# A nanobody interface with a bacterial helix-turn-helix regulator

The starting design was a nanobody that sat across the helices and an adjoining strand of a bacterial helix-turn-helix transcriptional regulator, using all three CDR loops. The structures and effects on binding described here were computed, not measured.

Target sequence: MLFCVAMKPYSHPEPQDVTLPTVMQALSDPCRIEILRALMEEGELACGDIPLDISKATRSHHFAVLREAGLVLTRTEGTRCMTSVRTEEMEKRFPGLLDLVMREKAKKTGKKPAAKSL

Starting nanobody: QVQLQESGGGLVQAGGSLRLSCTTSGFSVKSANLSWFRQAPGEEREFVGAIRFLGGTTDYADSVKGRFTISRDNAKNTFYLQMNSLKTEDTAVYYCAKGGYSTDVGDPSEFKYWGQGTQVTVSS

Structure prediction before any mutation:
């Protein structure tokens, strides 16, 4: 029985094993912020589909940093590597972190904030 | 590639119930906002309800609150719209649409990914 030994599954840390400094270091780069924002808007993307003006090696490095910080999950789909944000685990471990990434002045709509009374 | 497919539509008497399914592929259901819209003949697409991936919160149009419930089954990559106490004015084609974190879940113009729709007909 010869089956896909090229499946080197990506290693993903348990959320309780990730420290806040590790997460903050992963978020200290504008490219990695941009990657996270794209994933939060699209849900899941092939690693090459995010439009970044960087080398393939640098791209691979950024995804590895995010993965090792517990922020993203990479799975294989056929010959493609698909990446998504570990939203439930990271929200449970670090409440409000993902909202902070999305809200940090990345978006200018010209509209008033939706902070309305109920 | 992102795909959505609605099913479960049909003919039902007023006061009855139906459950619509939105089966998905090509994305993580845990990382997507999902909205249900409906469109009656000659009308514009109308917001029905949504489920957000952060916190799992749901929102509904006033016209369906208390009668309709949205849920998600992560293992089956499927979203549901449970419709109870159906009225003739609920007759429409029902669509599911996938949005991201910043998508205004009530605005159909902000959605890129749609199912093909399923017809619901409520007879009196």
């Amino acid at each position: 029985m010869l089956f896909c030994v090229a499946m080197k599954p990506y290693s993903h840390p348990e959320p309780q094993d990730v420290t806040l400094p590790t997460v903050m270091q992963a978020l200290s780069d504008p490219c990695r912020i941009e990657i996270l924002r794209a994933l939060m808007e699209e849900g899941e993307l092939a690693c090459g589909d995010i439009p970044l003006d960087i080398s393939k090696a640098t791209r691979s490095h950024h995804f590895a940093v995010l993965r090792e910080a517990g922020l993203v999950l990479t799975r294989t789909e056929g010959t493609r590597c698909m990446t998504s944000v570990r939203t439930e685990e990271m929200e449970k471990r670090f409440p409000g972190l993902l909202d902070l990434v999305m809200r940090e002045k990345a978006k200018k709509t010209g509209k008033k904030p939706a902070a309305k009374s109920l | 590639q992102v795909q959505l497919q609605e099913s479960g539509g049909g003919l039902v008497q007023a006061g009855g119930s139906l459950r619509l399914s939105c089966t998905t592929s090509g994305f993580s259901v845990k990382s997507a906002n999902l909205s249900w819209f409906r469109q009656a003949p000659g009308e514009e697409r109308e917001f029905v309800g949504a489920i957000r991936f952060l916190g799992g919160t749901t929102d509904y149009a006033d016209s369906v609150k208390g009668r309709f419930t949205i849920s998600r089954d992560n293992a089956k990559n499927t979203f549901y719209l449970q419709m109870n106490s159906l009225k003739t004015e609920d007759t429409a084609v029902y669509y599911c649409a996938k949005g991201g974190y910043s998508t205004d879940v009530g605005d159909p113009s902000e959605f890129k990914y749609w199912g093909q729709g399923t017809q619901v007909t409520v007879s009196s």

Numbering runs sequentially along each chain, without an antibody scheme. In CDR3, Tyr101 lay against the target's Met40, Asp99 and Met102, Ser102 hydrogen-bonded to its Glu41, and Lys98, Lys112 and Tyr113 engaged its Glu42. CDR2 placed Phe53 on target Met40 and Thr87, and Leu54 on target Glu91. CDR1 reached the target's Gly43, Val85, Thr87 and Glu88, the last of which formed a salt bridge with framework Arg72.

Each mutant was built on and compared with the reference, meaning the best design up to that point.

## CDR3 and CDR2 around target Met40 and Glu41

G99I put a branched side chain on a CDR3 glycine that only grazed target Glu41. The predicted verdict was a severe impairment of binding, and the starting design remained the reference. The mutant could not be placed reliably on the target, so its contacts were unknown. The loop may have needed glycine's small size or backbone freedom.

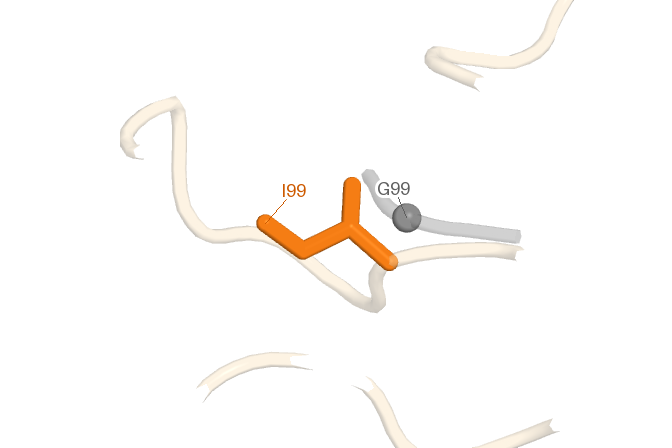
G99I laid onto the earlier design's pose, with the old side chain gray and the new one orange; target residues, blue in close-ups, are too distant to appear here. Dashes in these pictures mark polar contacts in a single prediction; only those that persist from model to model count as bonds in the text.

F53M replaced the CDR2 ring that rested on target Met40 and Thr87. This mutant was predicted to gain affinity and became the reference. Met53 touched only Met40, and neighboring Leu54 shifted from target Glu91 onto Met40 as well. Binder Ser31 lost its contact with Gly43, and Tyr113 its hydrogen bond to Glu42. A flexible methionine probably let the loop settle more comfortably on this hydrophobic patch.

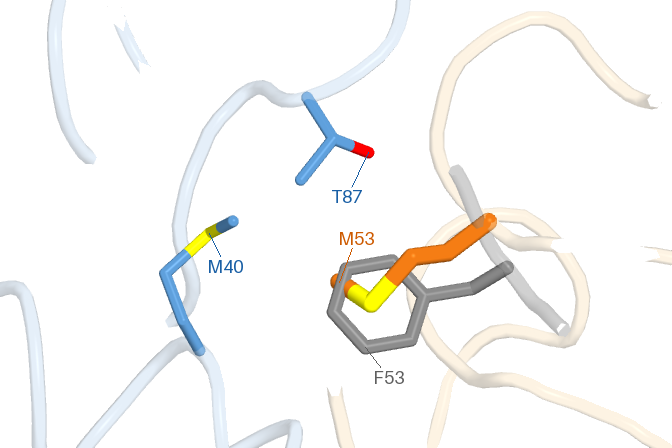
F53M with target Met40 and Thr87.

## CDR1 and CDR2 around target Thr87 and Glu88

K30S shortened a CDR1 lysine that, in the reference, made a backbone hydrogen bond to target Thr87 and a salt bridge to Glu88. The modelled hold was firmer, and the substitution was carried forward. Ser30 merely brushed those residues, so the contacts did not explain the gain. An exposed salt bridge may not have repaid the cost of ordering a long side chain.

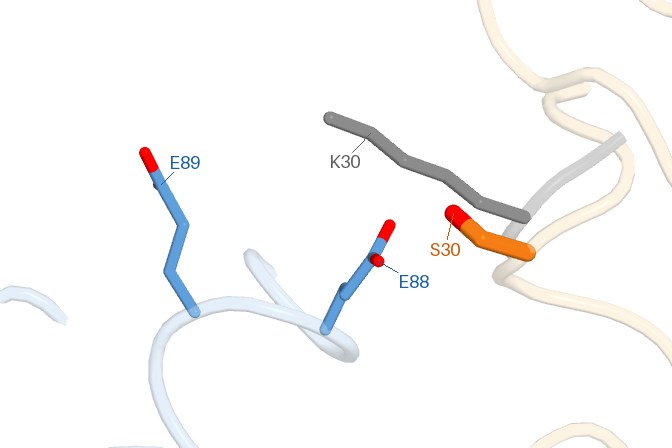
K30S with target Glu88 and Glu89.

L54N put an amide in place of the leucine that now nestled against target Met40, Leu98 and Asp99. It was predicted to be a major setback, and leucine stayed. Asn54 hydrogen-bonded to target Glu91 and Asp99 but gave up the packing. Those bonds, made in competition with water, were apparently a poor exchange for buried nonpolar surface.

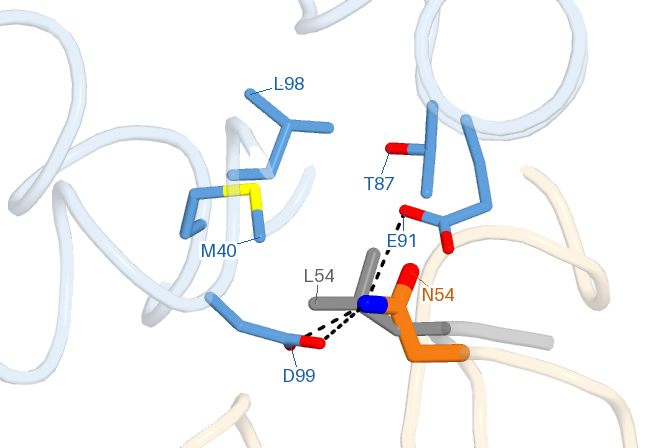
L54N with target Met40, Thr87, Glu91, Leu98 and Asp99.

S30A removed the hydroxyl from the serine that skimmed target Thr87 and Glu88. The computed verdict was essentially no change, so the reference kept serine. Ala30 leaned on Glu88, and binder Leu54 picked up a contact with Thr87. Since serine and alanine did about equally well, smallness seemed to matter more here than the hydroxyl.

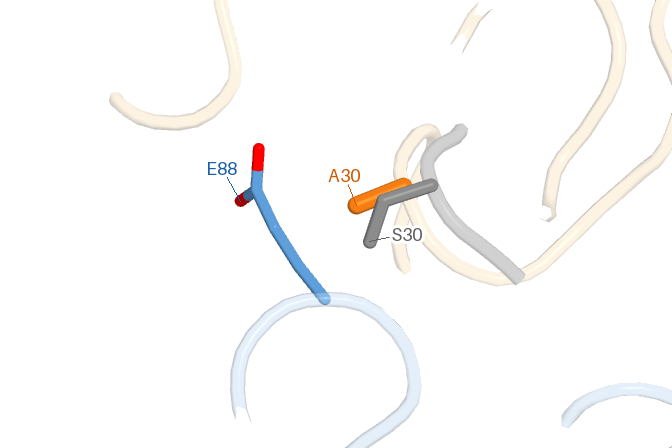
S30A with target Glu88.

M53F restored phenylalanine where methionine lay on target Met40. The mutant was predicted to lose a great deal of affinity and was dropped. The ring again touched both Met40 and Thr87, so touching more residues did not mean fitting better. The swap favored methionine in both directions, plausibly because the rigid ring constrained how CDR2 could sit.

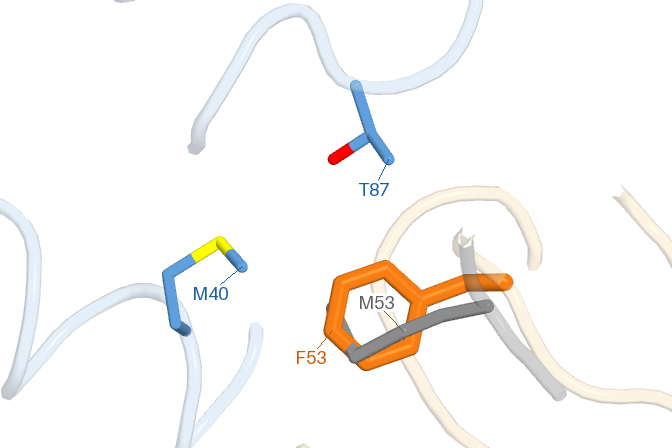
M53F with target Met40 and Thr87.

S31Y introduced a large aromatic residue where a CDR1 serine hydrogen-bonded to target Thr87. Against the reference, the predicted grip was much looser, and the substitution was not kept. Tyr31 lay against target Ser84 and Thr87 without that hydrogen bond, suggesting that this site beside the strand suited a compact polar group.

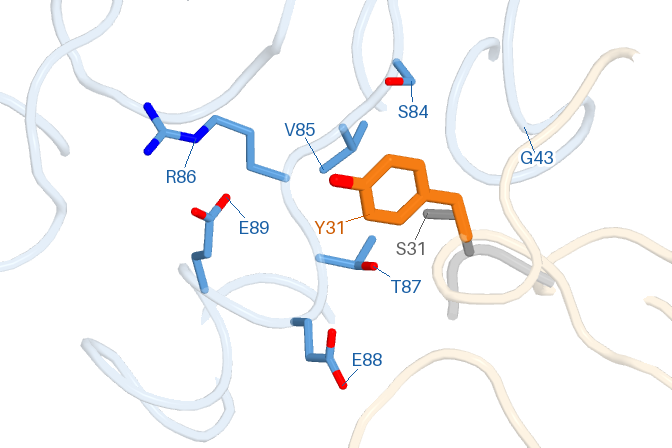
S31Y with target Gly43 and the stretch from Ser84 to Glu89.

## CDR3 and the CDR1 edge along the target strand

S102N enlarged a CDR3 serine that hydrogen-bonded to target Glu41 through both backbone and side chain. It was computed to be a setback, and serine stayed. Asn102 retained both bonds and added packing against Glu41, so the contacts offered no explanation.

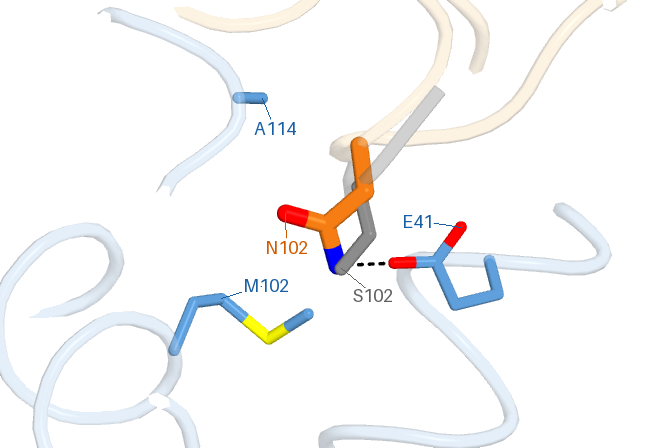
S102N with target Glu41, Met102 and Ala114.

D104N neutralized a CDR3 aspartate that had no lasting contact with the target. Predicted binding was about the same, and the reference stood. Asn104 also stayed clear of the target, so the charge here probably mattered little.

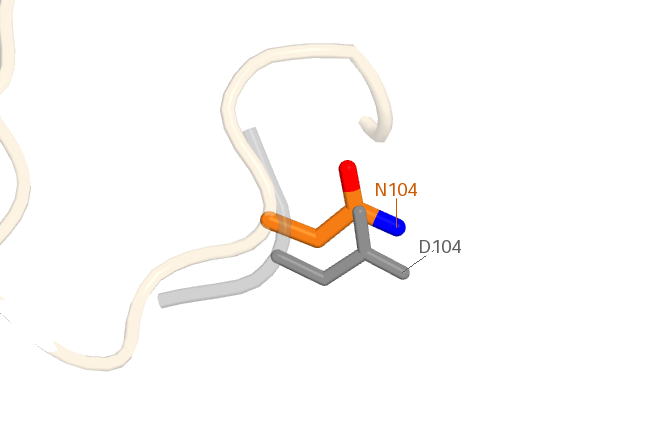
D104N, with no target residue near enough to draw.

S31N+D104P+E110A changed the serine bonded to target Thr87 together with two acidic CDR3 residues that lay off the interface. The mutant was predicted to gain affinity, and all three substitutions entered the reference. Asn31 kept the Thr87 bond, added one to the backbone of target Val85 and touched Gly43, while Pro104 and Ala110 made no persistent contact. The amide's longer reach was an attractive explanation, but loop stiffening or reduced negative charge could also have contributed, and no mutant separated them.

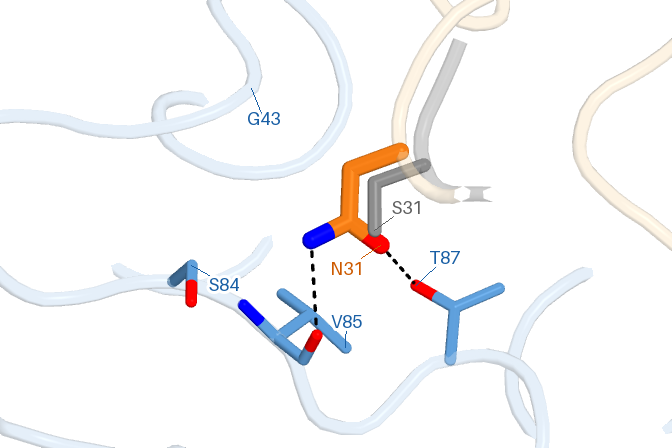
S31N with target Gly43, Ser84, Val85 and Thr87.

Y101K replaced the tyrosine that packed against target Met40, Asp99 and Met102, hydrogen-bonded to Asp99, and used its backbone to bond with Met40 and Glu41. The modelled hold was far looser, and tyrosine stayed. Lys101 preserved the backbone bonds, touched both methionines and formed a salt bridge with Asp99. A slender, charged chain probably covered the methionines less well than a broad ring.

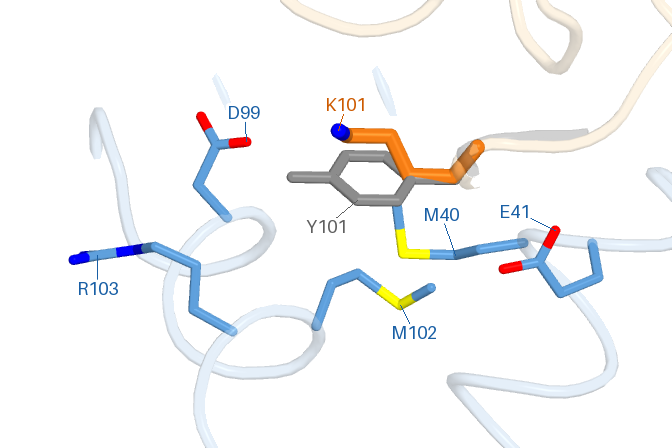
Y101K with target Met40, Glu41, Asp99, Met102 and Arg103.

S28P put proline at a CDR1 position with no consistent target contact. It was predicted to be an improvement and joined the reference. Pro28 rested on target Ser84, and binder Asn31 gained a hydrogen bond to the backbone of target Gly43. Proline may have both supplied a small nonpolar surface and steadied the loop.

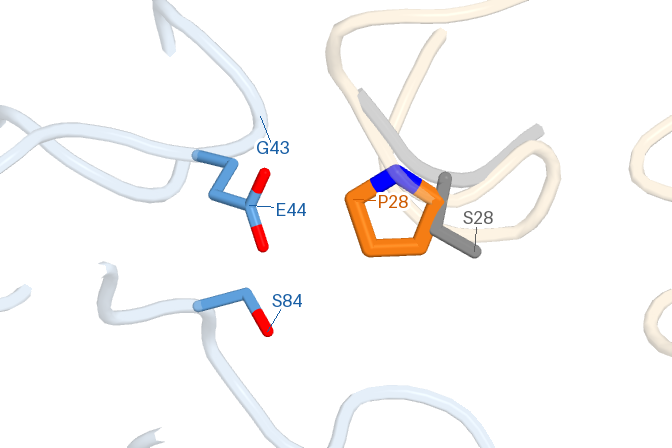
S28P with target Gly43, Glu44 and Ser84.

## The loops near the target's C-terminal tail

T103P+P104D+G106D altered a CDR3 stretch in which only Gly106 reached the target, lightly, at Leu118. The predicted verdict was impaired binding, and the set was dropped. None of the new residues held a contact. Binder Lys98 gained a bond to the Glu41 backbone, but Tyr101 lost its packing and backbone bond with Met40, and Ser102 its backbone bond to Glu41. Together, the substitutions probably reshaped the loop and unseated its anchoring residues.

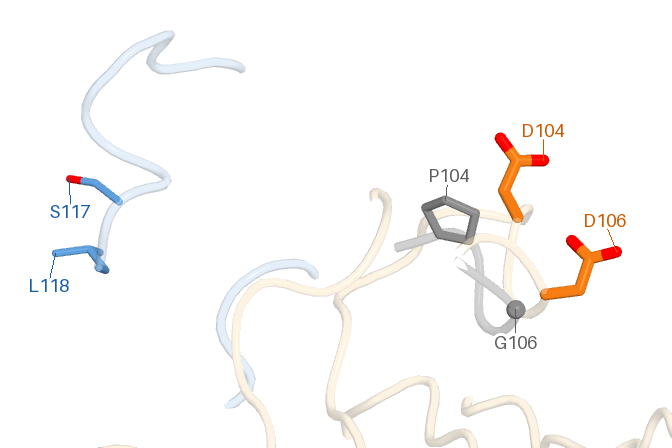
P104D and G106D with target Ser117 and Leu118.

R52G removed a CDR2 side chain that only brushed target Ala115 and Leu118. The mutant was predicted to lose affinity, so arginine stayed. Gly52 had glancing contacts with target Lys116 and Leu118, while binder Leu54 came off Met40 and Arg72 lost its salt bridge to Glu88. Arg52 may have helped indirectly, by supporting the shape of CDR2.

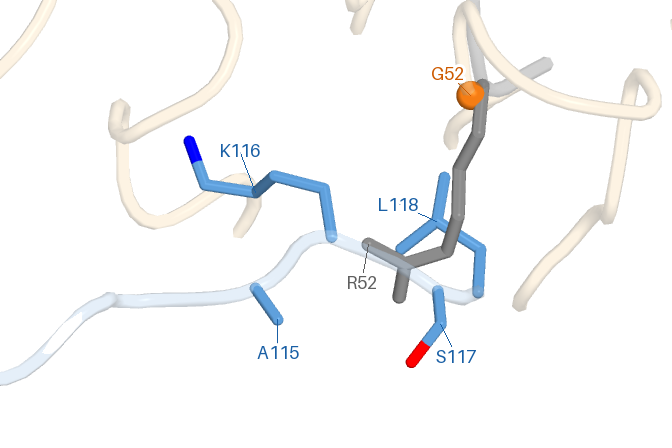
R52G with target Ala115, Lys116, Ser117 and Leu118.

## The patch at target Met40 and Met102

Y101F removed the hydroxyl from the tyrosine that lay on target Met40 and Met102 and hydrogen-bonded to Asp99. The prediction was a wash, and the reference kept tyrosine. Phe101 lost the Asp99 bond, preserved the backbone bonds and methionine packing, and also touched target Arg103. Beside the lysine result, this suggested that the ring mattered more than a polar link to Asp99.

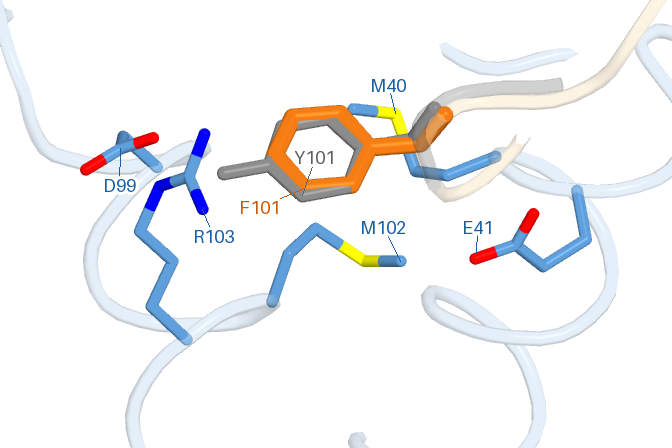
Y101F with target Met40, Glu41, Asp99, Met102 and Arg103.

G55L+G100S+Y101R replaced that same tyrosine along with two glycines, Gly55 grazing target Glu91 and Gly100 grazing Met40 and Glu41. The computed hold was far looser, and the reference stood. No trustworthy pose emerged. Losing the ring would fit the lysine result, but either glycine substitution could also have been responsible.

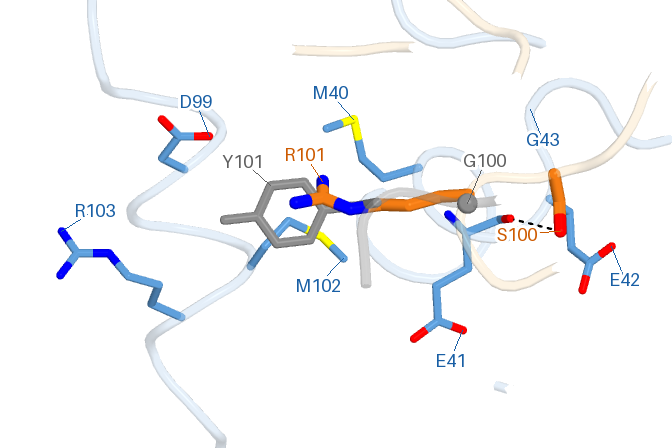
Y101R and G100S with target Met40 through Gly43, Asp99, Met102 and Arg103.

## The whole interface

The best design carried S28P+K30S+S31N+F53M+D104P+E110A. It ranked far above the start in predicted binding, with a confidently modelled interface.

Final nanobody: QVQLQESGGGLVQAGGSLRLSCTTSGFPVSNANLSWFRQAPGEEREFVGAIRMLGGTTDYADSVKGRFTISRDNAKNTFYLQMNSLKTEDTAVYYCAKGGYSTPVGDPSAFKYWGQGTQVTVSS

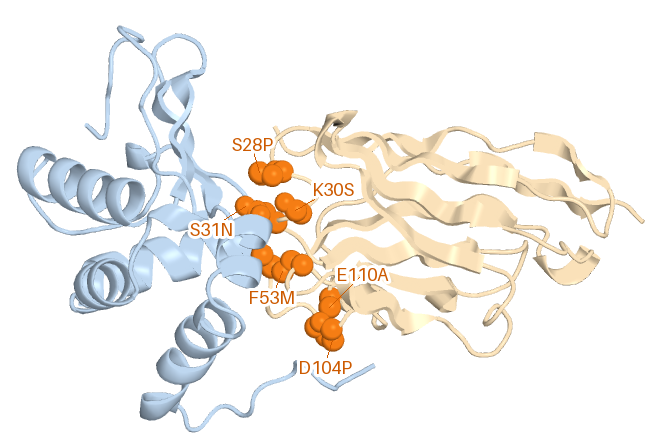
The final complex, with the target pale blue, the nanobody pale orange and side chains that differ from the start as orange spheres.

The predictions favored a binder that covered the hydrophobic surface around target Met40, with flexible methionine at binder position 53, leucine at 54 and an aromatic ring at 101. Hydrogen bonds framed that patch, from Lys98, the backbone of residue 101 and Ser102 to the target's Met40 through Glu42. In CDR1 they favored proline at 28, a small residue at 30 and a compact polar one at 31, although asparagine there was tested only alongside Pro104 and Ala110. Framework Arg72 and Asn74 engaged target Glu88 in the best design.

They disfavored bulk at binder positions 31 and 99, phenylalanine at 53, asparagine at 102, stripping Arg52 to glycine, and the combined rewrite of 103, 104 and 106. Although the target offered many acidic partners, the predictions ran strongly against trading the leucine at 54 or the ring at 101 for a polar side chain that paired with them.